Researcher: The target is RB1-inducible coiled-coil protein 1: MLYIFHVDTGTTITFDIKLALQSVAQLKEAIERECGVAAAQQVLLMSGGESLEPNARVCSYSAGTDTNPIYLFSKSAIESPLPPMPSIDYGSGEFWRAFFSAYRARD

The starting nanobody, numbered sequentially, is: QVQLVESGGGLVQAGGSLRLSCAASGSTFRPILMGWYRQAPGKQREVVATSFSGGPTNYADSVKGRFTISRDNDKNTVDLQMNNLKPEDTADYYCRALYWDSGGDLYDYWGQGTQVTVSS

Predicted structure:
Amino acid sequence: MLYIFHVDTGTTITFDIKLALQSVAQLKEAIERECGVAAAQQVLLMSGGESLEPNARVCSYSAGTDTNPIYLFSKSAIESPLPPMPSIDYGSGEFWRAFFSAYRARD
Amino acid sequence: QVQLVESGGGLVQAGGSLRLSCAASGSTFRPILMGWYRQAPGKQREVVATSFSGGPTNYADSVKGRFTISRDNDKNTVDLQMNNLKPEDTADYYCRALYWDSGGDLYDYWGQGTQVTVSS
């Protein structure tokens, strides 16, 4: 099975492993059919903060298992705690490192 | 080492209420997601309610309008107020916390569980 963890809702979505042979864009379409998050509103990450690129094949990423799933966010969930921003580069490692740092507790 | 400690489970009659509490300790970072999951005997663990930090809450359809999740990000606690309990709510209830570090690595923690029994 191909495992997607929808972080917004804390739910797991599974697909046939054959979907891993398809593009990330095709995975986003399948996710939309399954949970209703529009493909254009989806952000897919690996643990470690790497963003999945739409034209790449899903199987080119070392993710999608039950213990190491692909992580799904909606853009609305990402943007909800942020001040309004006109442009967010969801493919940027700098953006994701800053975003994750906001969730660290201070000593 | 992050530890999640649940409390508030017990035996209650149908129509009654319980409040579950969960505290996360031992972490220097704030969880991105906290929530409650449950597992009835012979069934798979299912989501009950989740709170995304700074974002939405989510509820299983079977508990909407009866259960309320509340979260304190400063104390890293999450509570579940359960009203109008039904025998179908009988399960072990587990607290979950997801942590992200600044490098994007995820750490997924579960509590030991607290039993809720709803008698008819």

Where does it sit?

Modeller: Across target strands bearing F5, Y71 and F73, the S47–G49 loop, and the stretch from F99 to A105. All structures and binding outcomes here are computed, not measured. Each step alters the best design so far, the parent.

Researcher: Take F29L/P31G/R96L. In CDR1, F29 rests on target R104 and P31 grazes Y103; in CDR3, R96 lies against target F5. Would binding suffer?

Modeller: Yes, predicted binding suffers badly, and no reliable pose emerges. Leucine may not replace arginine's long reach across the F5 ring.

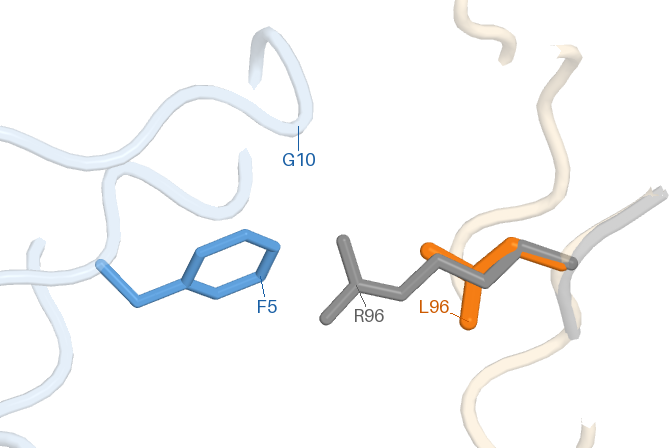
R96L by target F5 and G10, on the parent's pose, with the old side chain gray, the new orange and target residues blue. Here and below, any dashes link polar atoms that lie close in one sampled model; some don't hold up in repeat predictions, and the text doesn't count them.

Researcher: Weaker or stronger with N58A/R96I/W100I/L106Y? CDR2's N58 touches target T9, and R96 touches F5. In CDR3, W100 covers target L45, F73 and F100, while L106 meets Y71 and hydrogen-bonds to S47.

Modeller: Much weaker, by prediction. The pose is uncertain, and four altered contacts leave no single culprit.

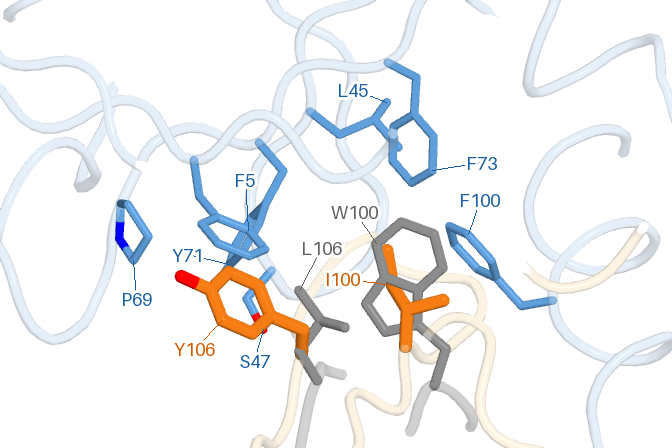
W100I/L106Y near target L45, Y71 and F73, on the parent's pose.

Researcher: Suppose I32V/G55Q were present. CDR1's I32 contacts target F73 and Y103; CDR2's G55 skims S80. A poorer binder?

Modeller: Yes, a poorer one is predicted. The pose shifts, V32 keeps only target Y103, and Q55 finds no lasting partner. Binder R30 also stops packing against Y103, so CDR1's grip may loosen.

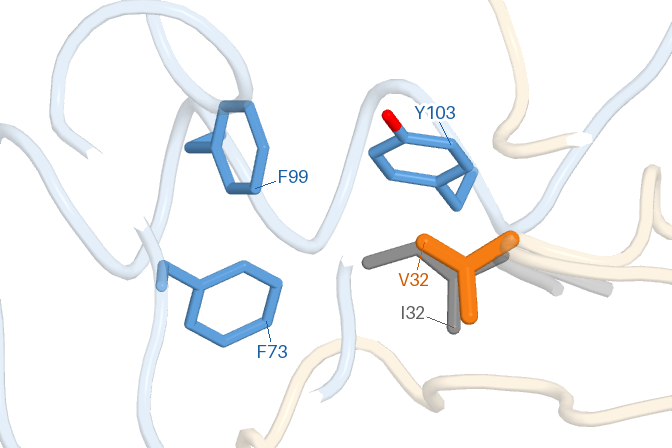
I32V beside target F73, F99 and Y103.

Researcher: Would P56V/W100F/D101W/L106W hurt binding? W100 and L106 hold their hydrophobic patches, while CDR2's P56 brushes target D8 and CDR3's D101 brushes F100.

Modeller: Yes, modelled binding falls, and the nanobody docks differently. V56 lands on target F5 and Y71, F100 on V43, K75 and I78, W101 on L82 and P83, and W106 on L45. The reshaped CDR3 may not fit the original site.

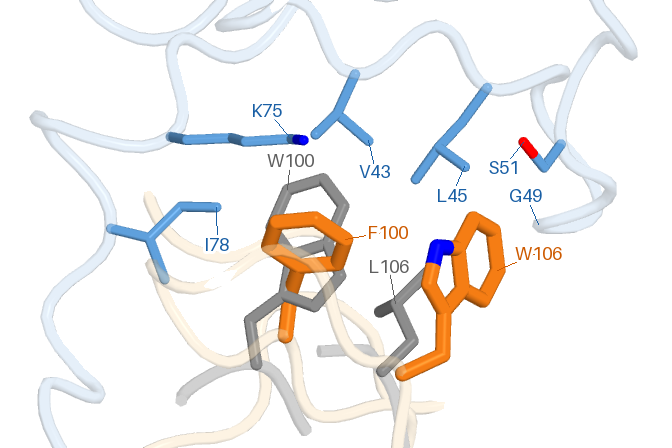
W100F/L106W near target V43, L45, K75 and I78, with the old binder on the new pose.

Researcher: Weaker or stronger with F29Q/G55F/D105T/L106P? F29 leans on target R104, G55 skims S80, CDR3's D105 grazes S47 and G48, and L106 bonds to S47.

Modeller: Predicted weaker, in another pose. Q29 has no stable contact, F55 meets target V43 and K75, and T105 and P106 move to target F100. Proline lacks a backbone NH and restricts the loop, which may disfavor pairing with S47.

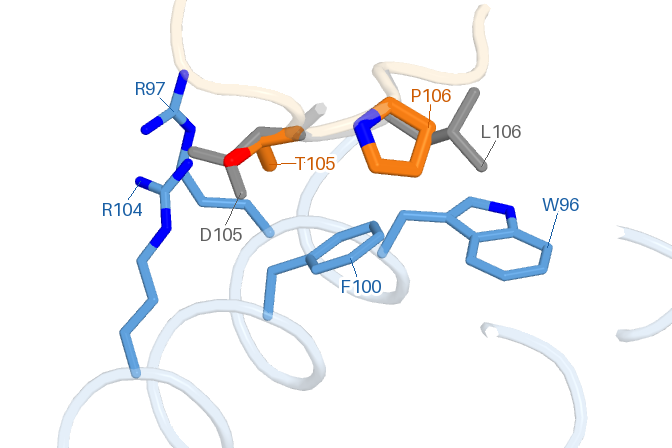
L106P/D105T near target W96 and F100, with the old binder on the new pose.

Researcher: Suppose T28S/N58Y/G104D. N58 touches target T9; CDR1's T28 and CDR3's G104 pair backbones with target A105 and G48, respectively. Poorer?

Modeller: Far poorer in the prediction, with no dependable pose. Such close backbone pairing may leave no room for aspartate at 104.

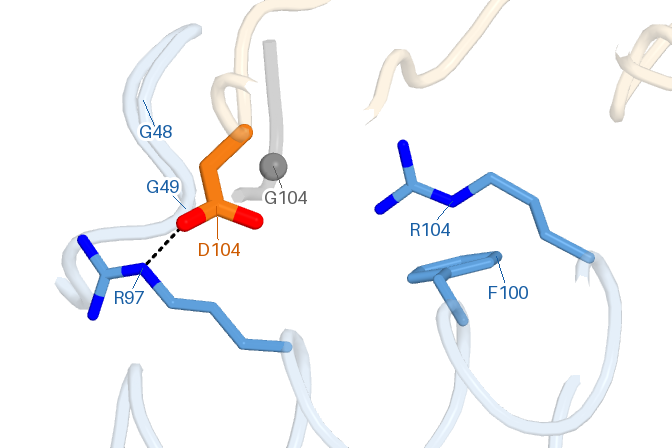
G104D beside target G48 and G49.

Researcher: Would binding suffer with S53I/W100I/S102T? CDR2's S53 meets target Y103, W100 covers L45, F73 and F100, and CDR3's S102 skirts F100 and S101.

Modeller: Yes, it is predicted to drop, without a trustworthy pose. Both W100I variants lose their pose, so branching near the backbone may be awkward there.

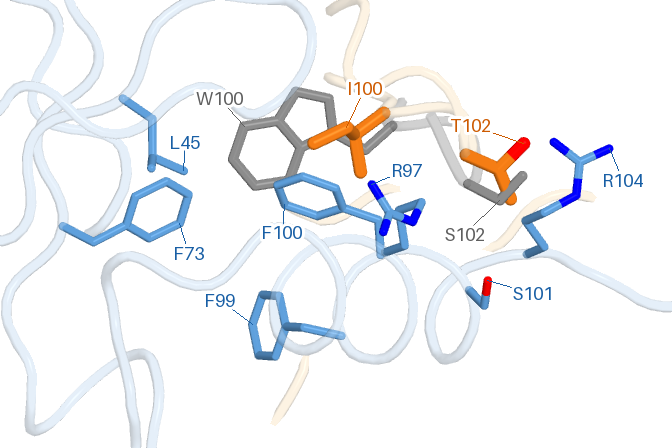
W100I/S102T near target F73, F100 and S101, on the parent's pose.

Researcher: Weaker or stronger with F52L/G55Q/D105Y/L106F? CDR2's F52 covers target V7, F73 and A77. G55 and D105 hardly engage, and L106 meets S47 and Y71.

Modeller: Much stronger, by prediction, making this the parent. F106 keeps the S47 hydrogen bond and spans target Y71 and F73, while Y105 lies against S47 and G48. Q55 now bonds to the target's S76 backbone, though L52 makes only light contact. Aromatic coverage and the added bond plausibly outweigh that loss.

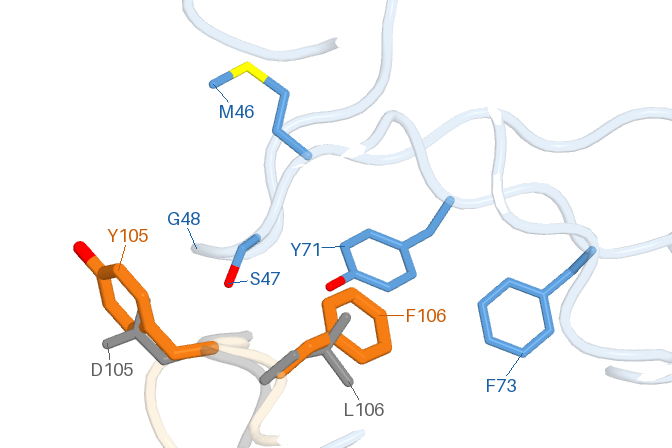
L106F/D105Y by target S47, G48, Y71 and F73.

Researcher: Suppose F29T/L33F/W100L. F29 rests on target R104 and CDR1's L33 on F5. W100 covers target L45, F73, F99 and F100, and bonds to R104. Poorer?

Modeller: No, better in the model, so all three carry forward. L100 keeps target F99 and F100, F33 spreads over F5, V7 and G10, and T29 brushes Y103 and R104. Binder T50 loses its bond to target T9. Leucine may fit more easily beside F106, which also reaches target F73.

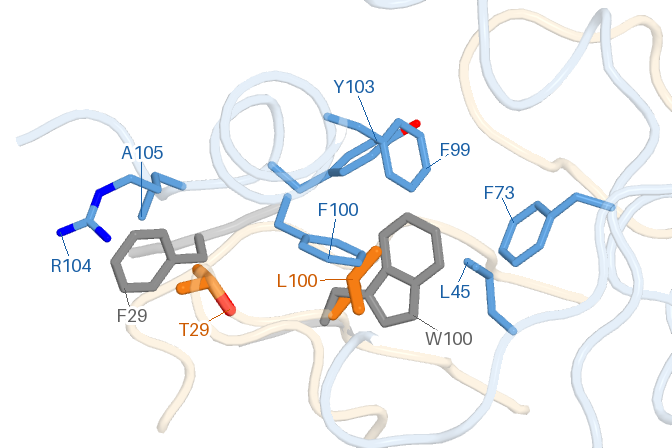
W100L/F29T near target F99, F100, Y103 and R104.

Researcher: Would I32Y/S102V/G104N hurt? I32 contacts target F73 and Y103, S102 grazes F100, and G104 pairs with the G48 and G49 backbones.

Modeller: Yes, predicted binding drops sharply. Y32 adds target V7 and F99, and V102 settles on F100, but N104 loses the backbone pairing and F106 its S47 bond. Extra packing apparently cannot replace those hydrogen bonds.

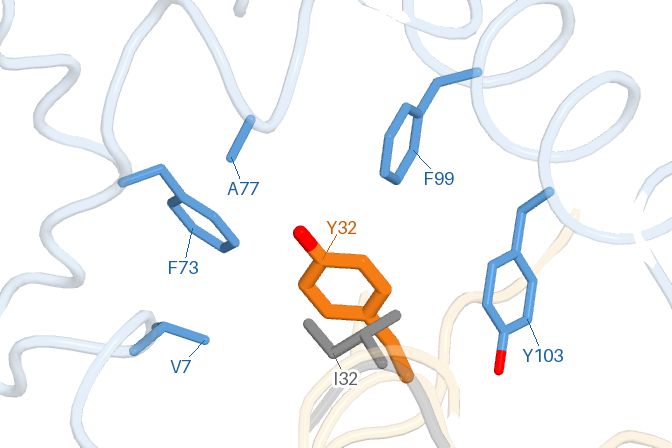
I32Y among target V7, F73, F99 and Y103.

Researcher: Weaker or stronger with the reversions T29F/L100W/F106L? T29 brushes target Y103 and R104, L100 meets F99 and F100, and F106 spans L45–S47, Y71 and F73.

Modeller: Predicted much weaker. F29 finds no firm contact, L106 retains only target S47 and Y71, and W100 takes over L45 and F73. G104 loses both backbone bonds, suggesting that this arrangement of bulk unseats CDR3.

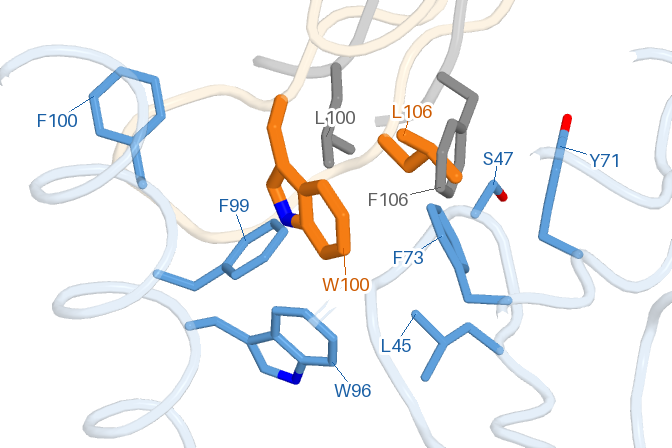
F106L/L100W near target L45, Y71, F73 and F99.

Researcher: Suppose L100Y/Y105F. L100 sits on target F99 and F100, and Y105 on S47 and G48. Poorer?

Modeller: Yes, poorer as modelled. F105 keeps the same partners. Y100 leaves target F99, lies against W96, R97 and F100, and bonds to R104. That relocation may be the cost, though the lost hydroxyl at 105 could matter too.

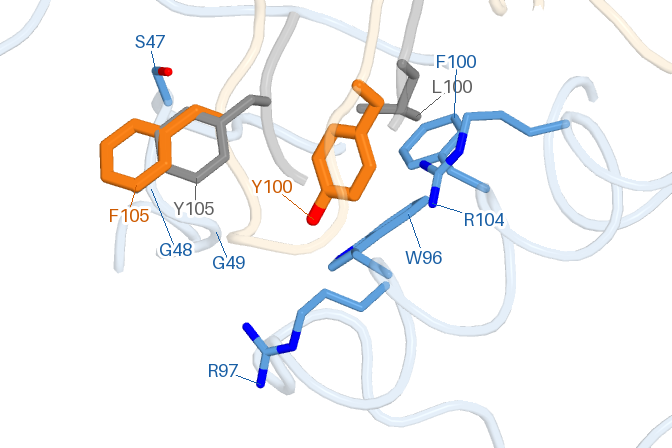
L100Y/Y105F near target S47, G48, W96 and F100.

Researcher: Would binding suffer with L98M/S102L/Y105T? CDR3's L98 touches target V7 and Y71, S102 grazes F100, and Y105 covers S47 and G48.

Modeller: Yes, expected binding declines. M98 trades target V7 for F5, which binder F33 loses. L102 gains packing on target F100, but T105 hardly reaches the loop, probably being too small to replace the ring.

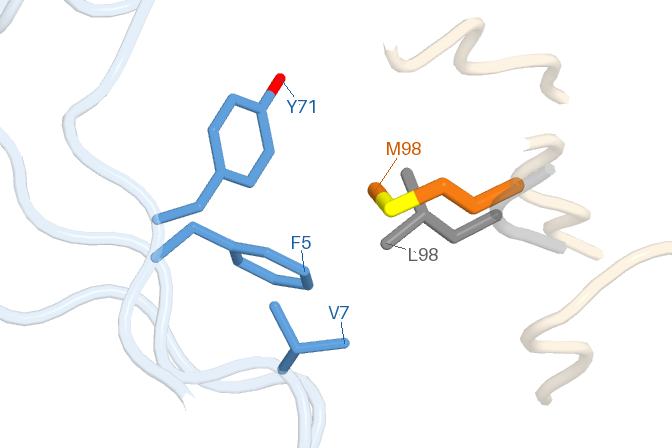
L98M beside target F5, V7 and Y71.

Researcher: Weaker or stronger with R96F/G104A/F106V? These residues hold target F5, the G48–G49 backbone and the patch around Y71 and F73, respectively.

Modeller: Far weaker by prediction, with no settled pose. Even a methyl may crowd position 104, and valine offers less surface than phenylalanine.

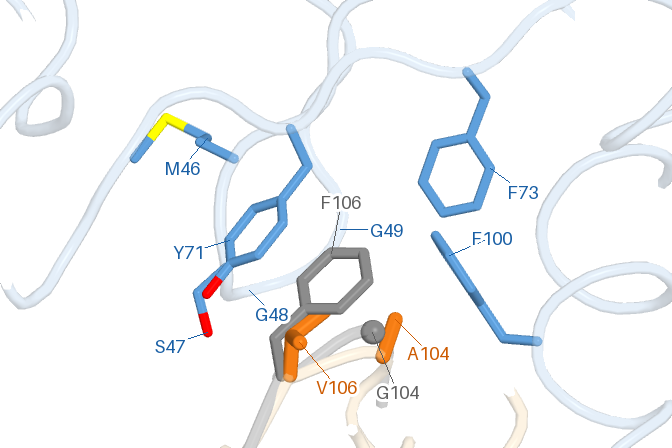
F106V/G104A near target G48, G49, Y71 and F73, on the parent's pose.

Researcher: Suppose I32V/F33L. I32 contacts target F73 and Y103; F33 covers F5, V7 and G10. Poorer?

Modeller: No, predicted better, and it becomes the parent. V32 keeps only target Y103 and L33 only F5, but binder T28 and T50 regain bonds to target A105 and T9, and T29 settles on Y103. Less bulk may let the loops seat closer. I32V also appeared in a weaker variant, so context seems to matter.

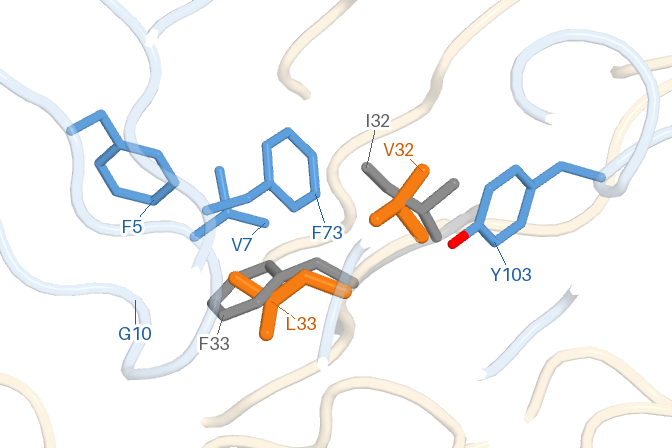
F33L/I32V by target F5, V7, F73 and Y103.

Researcher: Would T29D/R30N/R96K/G104D hurt? T29 touches target Y103 and R104. CDR1's R30 pairs with the Y103 backbone but sits near positively charged R106. R96 meets F5, and G104 the G48–G49 backbone.

Modeller: Yes, predicted binding falls steeply, leaving no credible pose. Any relief of charge repulsion may be outweighed by altering R96 and G104.

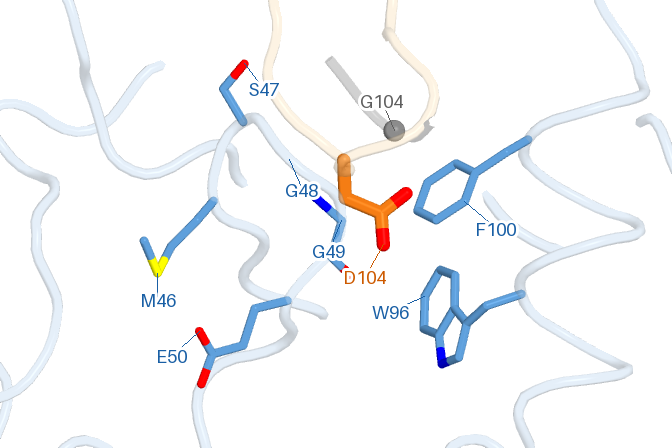
G104D by target G48, G49 and E50, on the parent's pose.

Researcher: Which design comes out best?

Modeller: The one carrying F29T/I32V/F52L/G55Q/W100L/D105Y/L106F, predicted to bind far better than the start, with a confidently modelled interface: QVQLVESGGGLVQAGGSLRLSCAASGSTTRPVLMGWYRQAPGKQREVVATSLSGQPTNYADSVKGRFTISRDNDKNTVDLQMNNLKPEDTADYYCRALYLDSGGYFYDYWGQGTQVTVSS

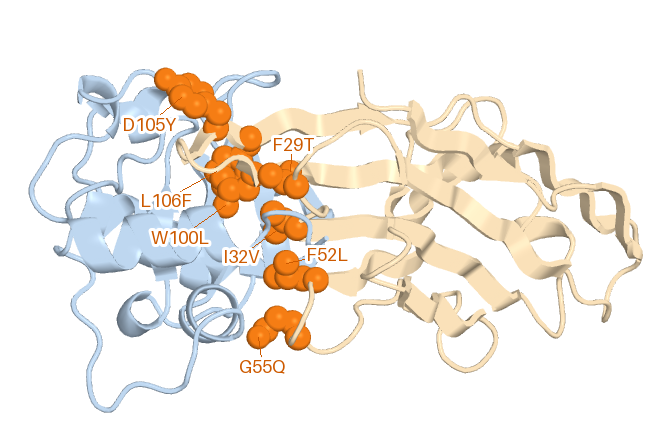
The final complex, with the target pale blue, the binder pale orange and changed side chains as orange spheres.

Researcher: What does this target want?

Modeller: The predictions favor a CDR3 that hugs the target's S47–G49 loop: glycine at 104 for backbone pairing, tyrosine at 105 over the loop, and phenylalanine at 106 on target L45, Y71 and F73. They favor R96 on target F5 and moderate hydrophobic residues, V32, L33, L52, L98 and L100, against the strands and the aromatic F99, F100 and Y103. Hydrogen bonds secure the edges: binder T28 and R30 to target A105 and Y103, Y37 to G10, T50 and N58 to T9, and Q55 to S76.

They disfavor replacing G104 or R96, shrinking 105 or 106, and adding bulk that costs backbone bonds. Changes always come in groups here, so each single-position preference remains an inference.